Scientist: This site mixes exposed methionines, leucines and aromatic rings with loops carrying amides and charges, so a binder must cover greasy surface without stranding polar groups. How does a nanobody manage that on this DUF4440 domain-containing protein from Actinomycetota?

The target is: MTDELLALEHAGWKSLCDGTGDEFYGGVMTDDAVMVLANGMVMDRETVTAALGQSPPWARYEIADVRLVPIGRDTAALVYTGTGWRDGDDQPFVGAMSSVYHRTGDRWKLALYQQSAKS

The starting nanobody is: EVQLLESGGGEVQPGGSLRLSCAASGFDFKDYILHWYRQAPGKQREWVSTILAKGLILYASSVKGRFTISRDNAKNTLYLQMSSLRAEDTAVYYCAKSASNDVLLNGKFYWGQGTLVTVKP

Here is the predicted structure of the unmutated complex.
Amino acid sequence: MTDELLALEHAGWKSLCDGTGDEFYGGVMTDDAVMVLANGMVMDRETVTAALGQSPPWARYEIADVRLVPIGRDTAALVYTGTGWRDGDDQPFVGAMSSVYHRTGDRWKLALYQQSAKS
Amino acid sequence: EVQLLESGGGEVQPGGSLRLSCAASGFDFKDYILHWYRQAPGKQREWVSTILAKGLILYASSVKGRFTISRDNAKNTLYLQMSSLRAEDTAVYYCAKSASNDVLLNGKFYWGQGTLVTVKP
């Protein structure tokens, strides 16, 4: 479970670095999924994909301090510290992240994404 | 240095309209995501609306259909057209710019000083 969800989290960050995040999140988010951002924005799947289509790619990322929070047989949250770098920025983005995954059949999908900024 | 200066606040009757402006300088305005936030008395600052550099527009559910965000890149000015105003819209309204130009991974924000909107009972 943890290895599968961590692999999906890595795939998401890699898609932000590759400029394919709109395709990745469009596929992995559930129909009713939302992202709650550190700035207070709440975005549905359609909005996330549109916004990522307008976003430049990140240069690199790190995932650290990983914790699995079991919720049920087919539902769990991955909690971690996410770091992202852009070319030209002096400081990275650093956030405390929570990704809630739900499995239907054999597929894990992202149901809820919550970030909190670490200043 | 980044500067954001809001204007256009004032007193209005319920159902009325106001247009807020935010004059911006110190960065390449056309390339950046810009936001409106507000803070009602005794409450935390809350997100109102966002406009991306390429024109995607986002609204908080409480203002969707009543408020319109726009930008004029030639004048380096962000606007918020508010209509059908209600008592709950009373707040100081802030223009904001994120340091990163990304909607998903926001970082530090730069804030204006704010402009007060009061909707009279």

Colleague: Every structure and outcome here comes from prediction, not measurement. Numbering runs sequentially along each chain, without an antibody scheme. Mutations are always in the binder, and each trial is compared with the parent sequence, the best design so far.

Scientist: In CDR3, Leu104 contacts target Leu16, Met35, Leu37 and Leu52, while binder Asn106 meets target Asn39. What does L104V/N106R do?

Colleague: Predicted affinity decreases sharply, and no reliable pose emerges. Valine may fall short of that hydrophobic patch, though the bulky arginine could also be responsible.

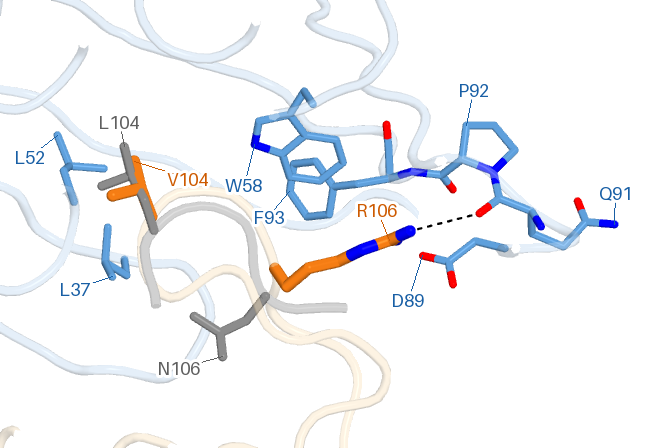
L104V/N106R near target Leu37, Leu52 and Phe93, with old side chains gray, new ones orange and target residues blue. Here and below, any dashes link polar atoms that lie close in one sampled model; the text counts only contacts that most of the models share.

Scientist: And G55R/V103G? Gly55 in CDR2 grazes target Gln54, and Val103 in CDR3 rests on target Met41, Met43 and Ala51.

Colleague: It ranks far lower, without a dependable placement. Glycine removes a hydrophobic side chain and may loosen the loop, but its effect isn't separated from arginine's.

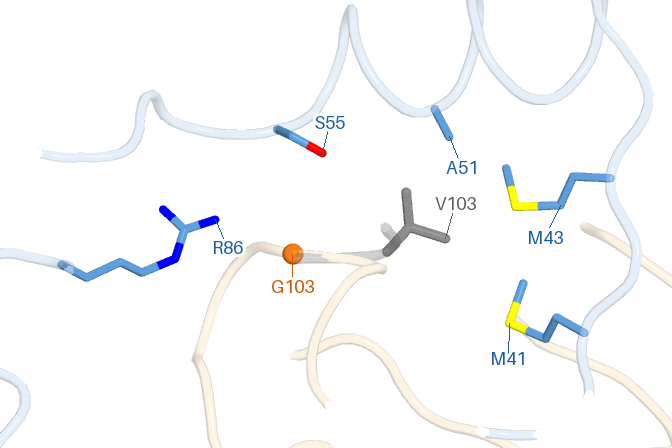
V103G overlaid on the parent's pose, beside target Met41, Met43 and Ala51.

Scientist: D102E/V103Y/L104S/L105I rewrites that stretch. Asp102 makes a salt bridge with target Arg86 and a hydrogen bond with target Trp58; Leu105 contacts target Trp13, Leu16, Trp58 and Phe93.

Colleague: Computed binding goes down steeply, again with no trustworthy pose. Putting polar serine on a greasy patch is one plausible cause among several.

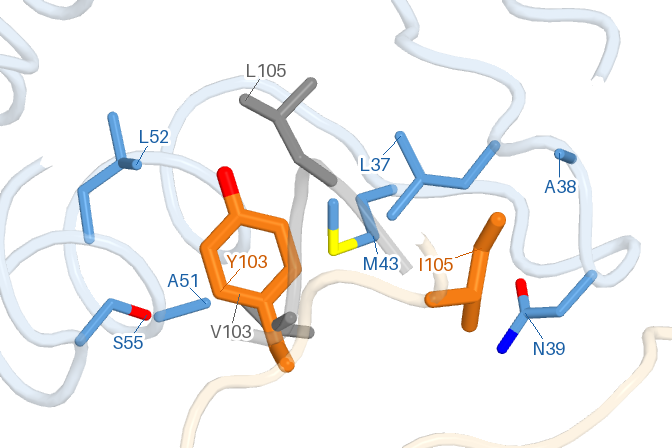
V103Y/L105I with target Leu37, Met43 and Ala51.

Scientist: What about K54G/L58I/N101K/D102H? In CDR2, Lys54 leans on target Gln54 and Leu58 on target Thr47. Beside binder Asp102, Asn101 skims target Pro56 and Arg86.

Colleague: It ranks higher and becomes the parent sequence. His102 gives up the salt bridge but lies against target Ser55 and Trp58, hydrogen-bonding to that tryptophan and the target's Pro56 backbone. Ile58 adds target Met43, while Gly54 and Lys101 make little contact. A closer fit may outweigh the lost charge pair.

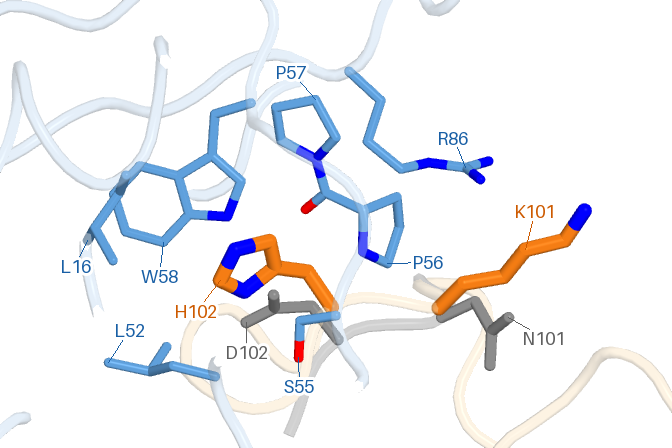
N101K/D102H beside target Pro56, Trp58 and Arg86.

Scientist: G54D/K101T changes those light contacts, at target Gln54 and at target Pro56 and Arg86.

Colleague: Predicted affinity decreases. Asp54 meets target Gln54 and Thr101 hydrogen-bonds to target Arg86, but binder Leu104 loses target Met35. Exposed polar contacts may not repay lost hydrophobic burial.

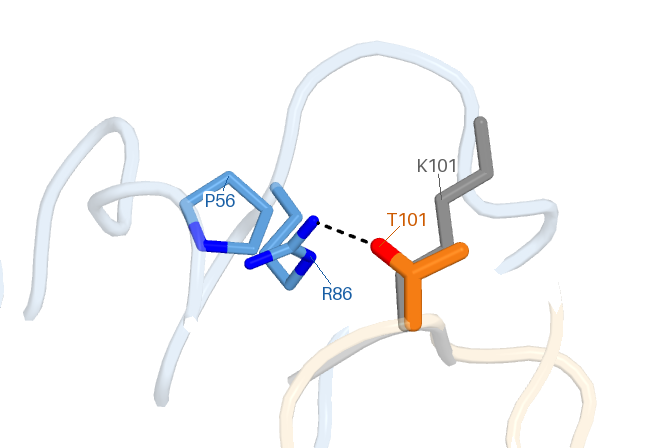
K101T with target Pro56 and Arg86.

Scientist: How about L52A/N106I? Leu52 in CDR2 covers target Ala51, and Asn106 now hydrogen-bonds to target Asn39.

Colleague: That is predicted to be damaging. Ala52 only brushes target Gln54. Ile106 touches target Leu37 and Asn39 without the hydrogen bond, and binder Leu104 loses target Leu16. Any of these losses could matter.

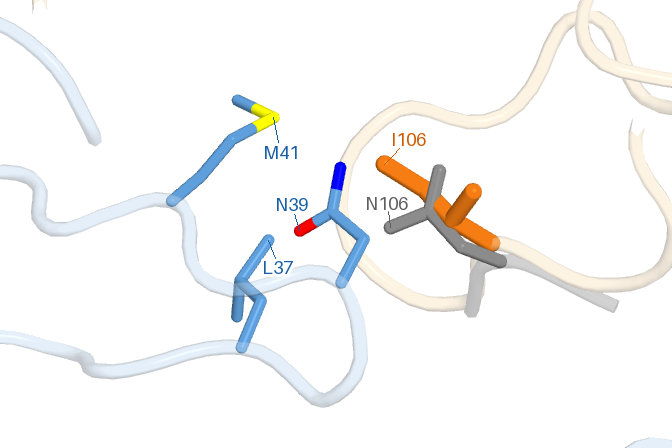
N106I near target Leu37, Asn39 and Met41.

Scientist: Take L56N/V103I. Leu56 in CDR2 lies over target Ala50 and Ala51, and Val103 over target Met43 and Ala51.

Colleague: Computed binding goes down a long way. Asn56 leaves the alanines to hydrogen-bond with target Gln54, and Ile103 trades target Met43 for Met41. Those helical alanines probably suit a nonpolar cover better than an amide.

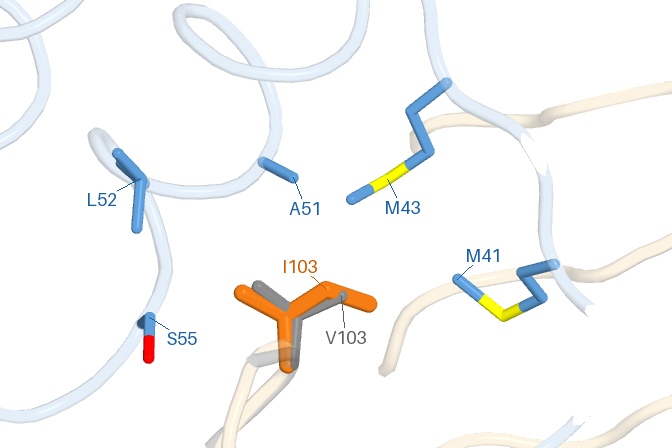
V103I among target Met41, Met43 and Ala51.

Scientist: And A53P/G54D/L105G? Ala53 has no stable contact, Gly54 grazes target Gln54, and Leu105 sits against target Trp58, Gly84 and Phe93.

Colleague: Predicted affinity increases, and all three carry forward. Pro53 and Gly105 hardly touch the target, but Asp54 hydrogen-bonds to target Gln54, and binder Val103 gains a backbone hydrogen bond to target Ser55. Glycine may let CDR3 settle differently. G54D also appeared in a losing trial, so its companions seem to matter.

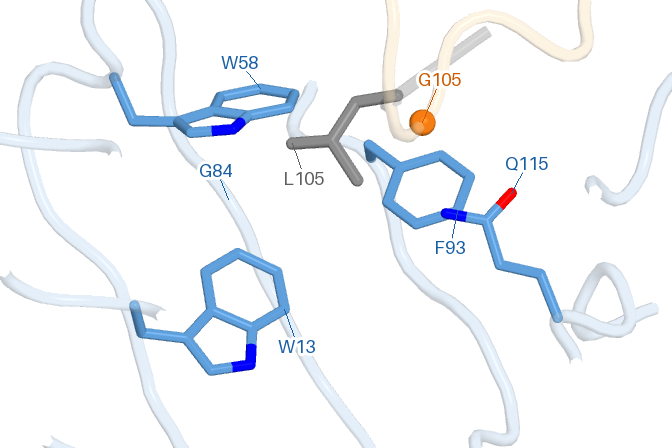
L105G with target Trp58, Gly84 and Phe93.

Scientist: What of L56V/I58L/N106D? Leu56 covers the same alanines, Ile58 touches target Met43 and Thr47, and Asn106 now just skims target Asn39 and Phe93.

Colleague: The variant ranks much lower. Leu58 adds target Met41 and Asp106 stays peripheral, but Val56 scarcely reaches the helix. Uncovering the alanines is again a likely cost.

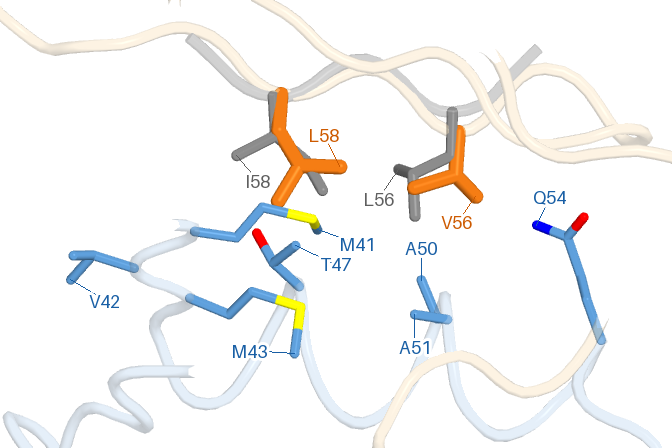
L56V/I58L beside target Met43, Thr47, Ala50 and Ala51.

Scientist: I57E/A99R/G107P changes one CDR2 and two CDR3 residues, none with a lasting target contact.

Colleague: Computed binding goes up, giving a new parent sequence. Pro107 settles on target Phe93 and Ala117, while Glu57 and Arg99 stay off the interface. Proline plausibly adds nonpolar contact and stiffens the loop, though this trial doesn't isolate it.

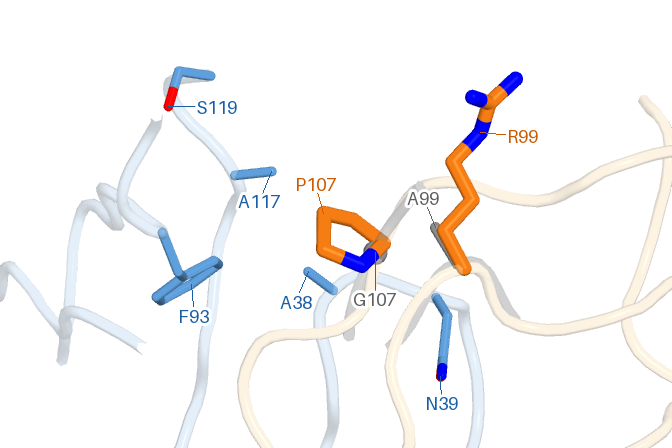
A99R/G107P with target Asn39, Phe93 and Ala117.

Scientist: Then L56V/P107W/K108L? It alters that proline, the leucine over the alanines, and Lys108, which grazes target Ser119.

Colleague: It is predicted to be very damaging. Trp107 keeps proline's partners and adds target Asn39 and Ser119, but Leu108 makes no stable contact and Val56 again withdraws. The larger ring apparently cannot compensate, or brings its own strain.

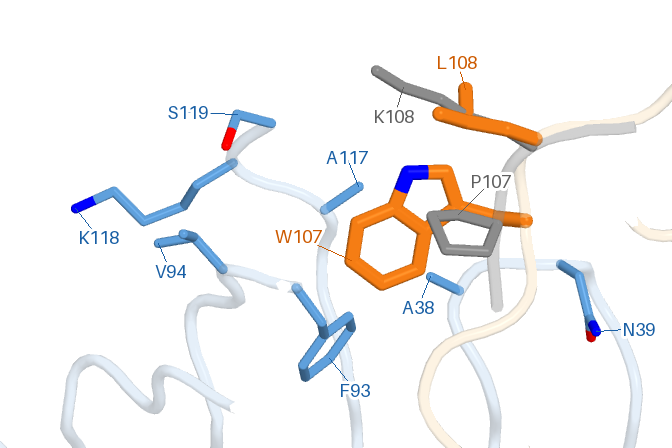
P107W/K108L near target Phe93, Ala117 and Ser119.

Scientist: Consider P53G/K101L/H102Y/G105F. Pro53 brushes target Gln54, Lys101 meets target Pro56, His102 hydrogen-bonds to the target's Pro56 and Pro57 backbone, and Gly105's backbone bonds to target Arg86.

Colleague: Predicted affinity decreases greatly, and the pose becomes uncertain. The larger rings may crowd CDR3, although no contacts are available to confirm it.

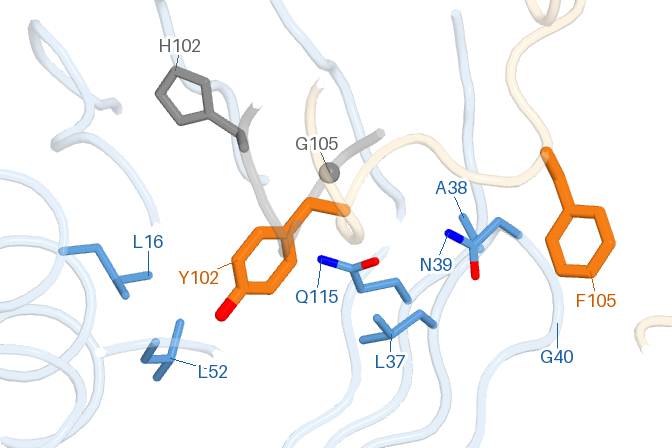
H102Y/G105F superimposed on the parent's pose, with target Leu16, Leu37 and Asn39.

Scientist: What about K30R/D54G/P107A? Lys30 in CDR1 has no regular partner, Asp54 hydrogen-bonds to target Gln54, and Pro107 contacts target Phe93 and Ala117.

Colleague: It ranks about level, so the parent sequence stays. Arg30 remains unengaged, Gly54 keeps a backbone bond to target Gln54, and Ala107 retains target Phe93. Those remnants may suffice.

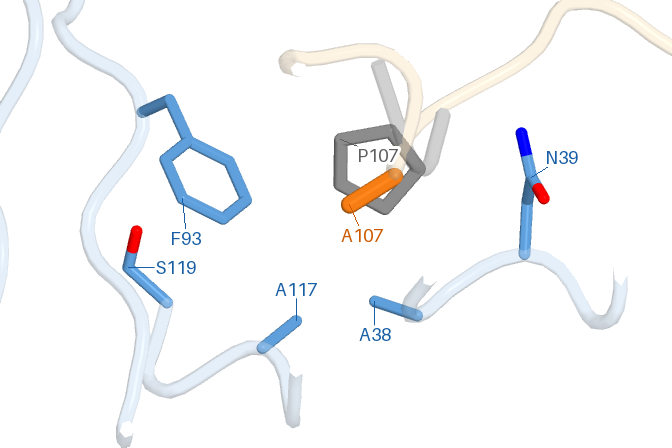
P107A beside target Phe93 and Ala117.

Scientist: And T50V/P53A/K108H? Thr50 in CDR2 touches target Met41; Pro53 and Lys108 skim target Gln54 and Ser119, respectively.

Colleague: Computed binding goes down sharply. Val50 and Ala53 keep similar contacts, and His108 even hydrogen-bonds to the target's Ser119 backbone. The contacts don't explain this drop.

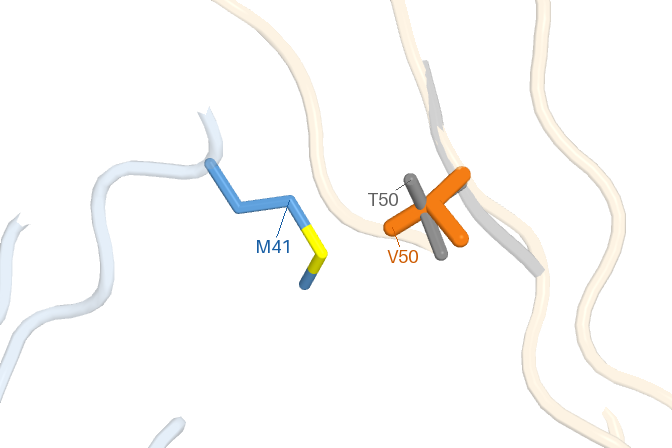
T50V against target Met41.

Scientist: P53G/G105N/P107G replaces both prolines, near target Gln54 and Phe93, and the glycine bonded to target Arg86.

Colleague: That ranks far lower. Asn105 still hydrogen-bonds to the arginine, but Gly53 loses touch, Gly107 leaves target Phe93 and Ala117, and binder Asp54 loses a bond to target Gln54. Floppier loops and reduced packing could both contribute.

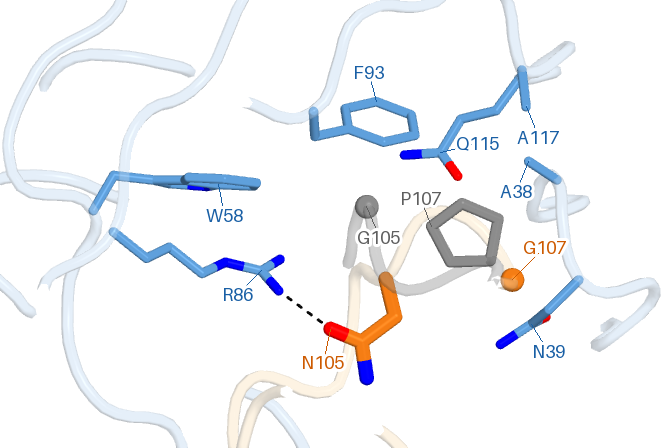
G105N/P107G with target Arg86, Phe93 and Ala117.

Scientist: How does H35L/D54F/G105K/N106G fare? His35 in CDR1 grazes target Met41, and Asn106 target Asn39. Asp54 and Gly105 bond to target Gln54 and Arg86.

Colleague: It is predicted to be severely damaging, with no convincing pose. Lys105 might repel target Arg86, but the other mutations prevent a firm assignment.

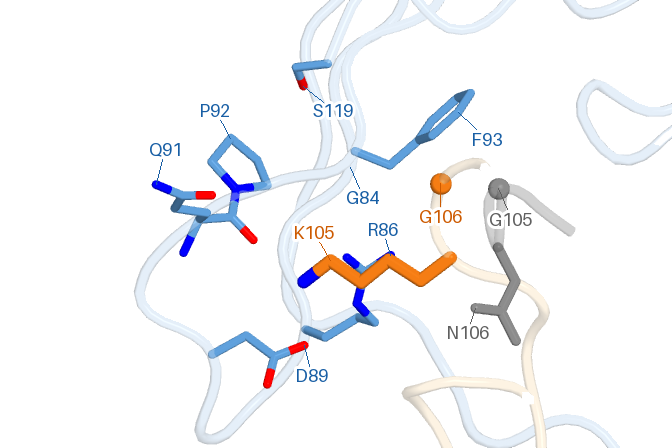
G105K/N106G placed on the parent's pose, near target Arg86, Asp89 and Phe93.

Scientist: And D54L/S100Q/K108Q? Besides Asp54's bonds to target Gln54, it changes faint CDR3 contacts with target Arg86 and Ser119.

Colleague: It is predicted to be tolerated, with little change, and isn't carried forward. Leu54 rests on target Gln54, Gln100 contacts target Arg86 and hydrogen-bonds to target Asp89, and Gln108 is unengaged. Binder His102 swaps its bonds to the target backbone for one to target Trp58. Gains and losses may cancel.

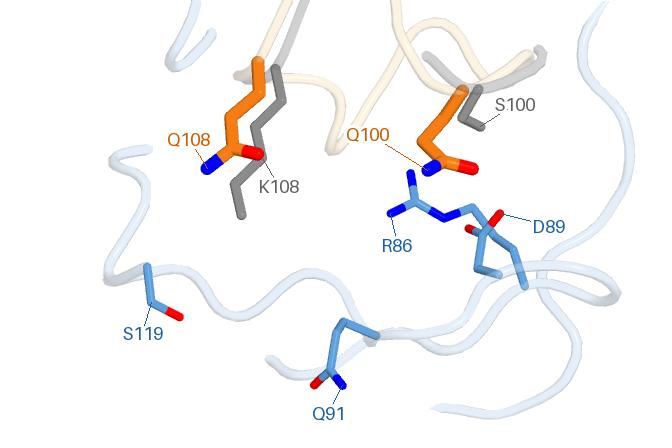
S100Q/K108Q beside target Arg86, Asp89 and Ser119.

Scientist: What does D54R/F109L do? Asp54 has those same bonds, and Phe109 in CDR3 lies against target Asn39.

Colleague: Predicted affinity increases, and both mutations are kept. Arg54 contacts target Gln54 without hydrogen bonds, and Leu109 hardly reaches target Asn39. These thinner contacts leave the gain unexplained.

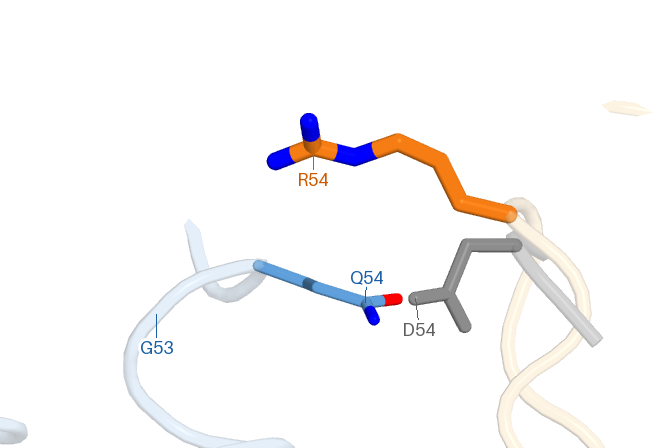
D54R with target Gly53 and Gln54.

Scientist: Which design comes out best overall?

Colleague: That one, which ranks far higher than the start and has a confidently predicted interface. It carries A53P/K54R/I57E/L58I/A99R/N101K/D102H/L105G/G107P/F109L.

Its sequence is: EVQLLESGGGEVQPGGSLRLSCAASGFDFKDYILHWYRQAPGKQREWVSTILPRGLEIYASSVKGRFTISRDNAKNTLYLQMSSLRAEDTAVYYCAKSRSKHVLGNPKLYWGQGTLVTVKP

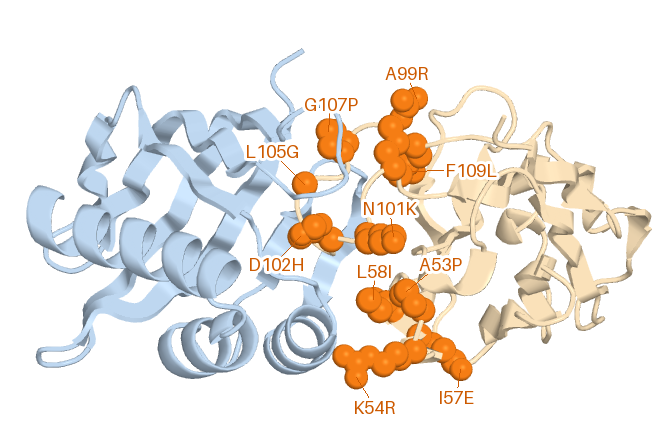
The final complex, with the target pale blue, the binder pale orange and side chains differing from the start as orange spheres.

Scientist: So what does this target want from a binder?

Colleague: The predictions favor aliphatic side chains over its nonpolar surface: Leu104 on target Leu16, Leu37 and Leu52, and Val103 on target Met43 and Ala51. From CDR2, binder Leu52, Leu56 and Ile58 cover the helix carrying target Thr47, Ala50 and Ala51. In the framework, Trp47 covers target Met41, and Tyr37 bonds to the target's Asn39 backbone.

Around that core, they favor binder His102 hydrogen-bonding to the target's Pro56 and Pro57 backbone, a compact Gly105 whose backbone meets target Arg86, and Pro107 against target Phe93. Binder position 54 accepts varied chemistry.

They disfavor variants that shorten Leu56 or make it polar, shrink Val103 or Leu104, replace Pro53, or put a side chain back at position 105. Those mutations always came with others, so each warning is an inference. An added hydrogen bond or larger ring is no guarantee of better predicted binding, particularly when hydrophobic cover is lost elsewhere.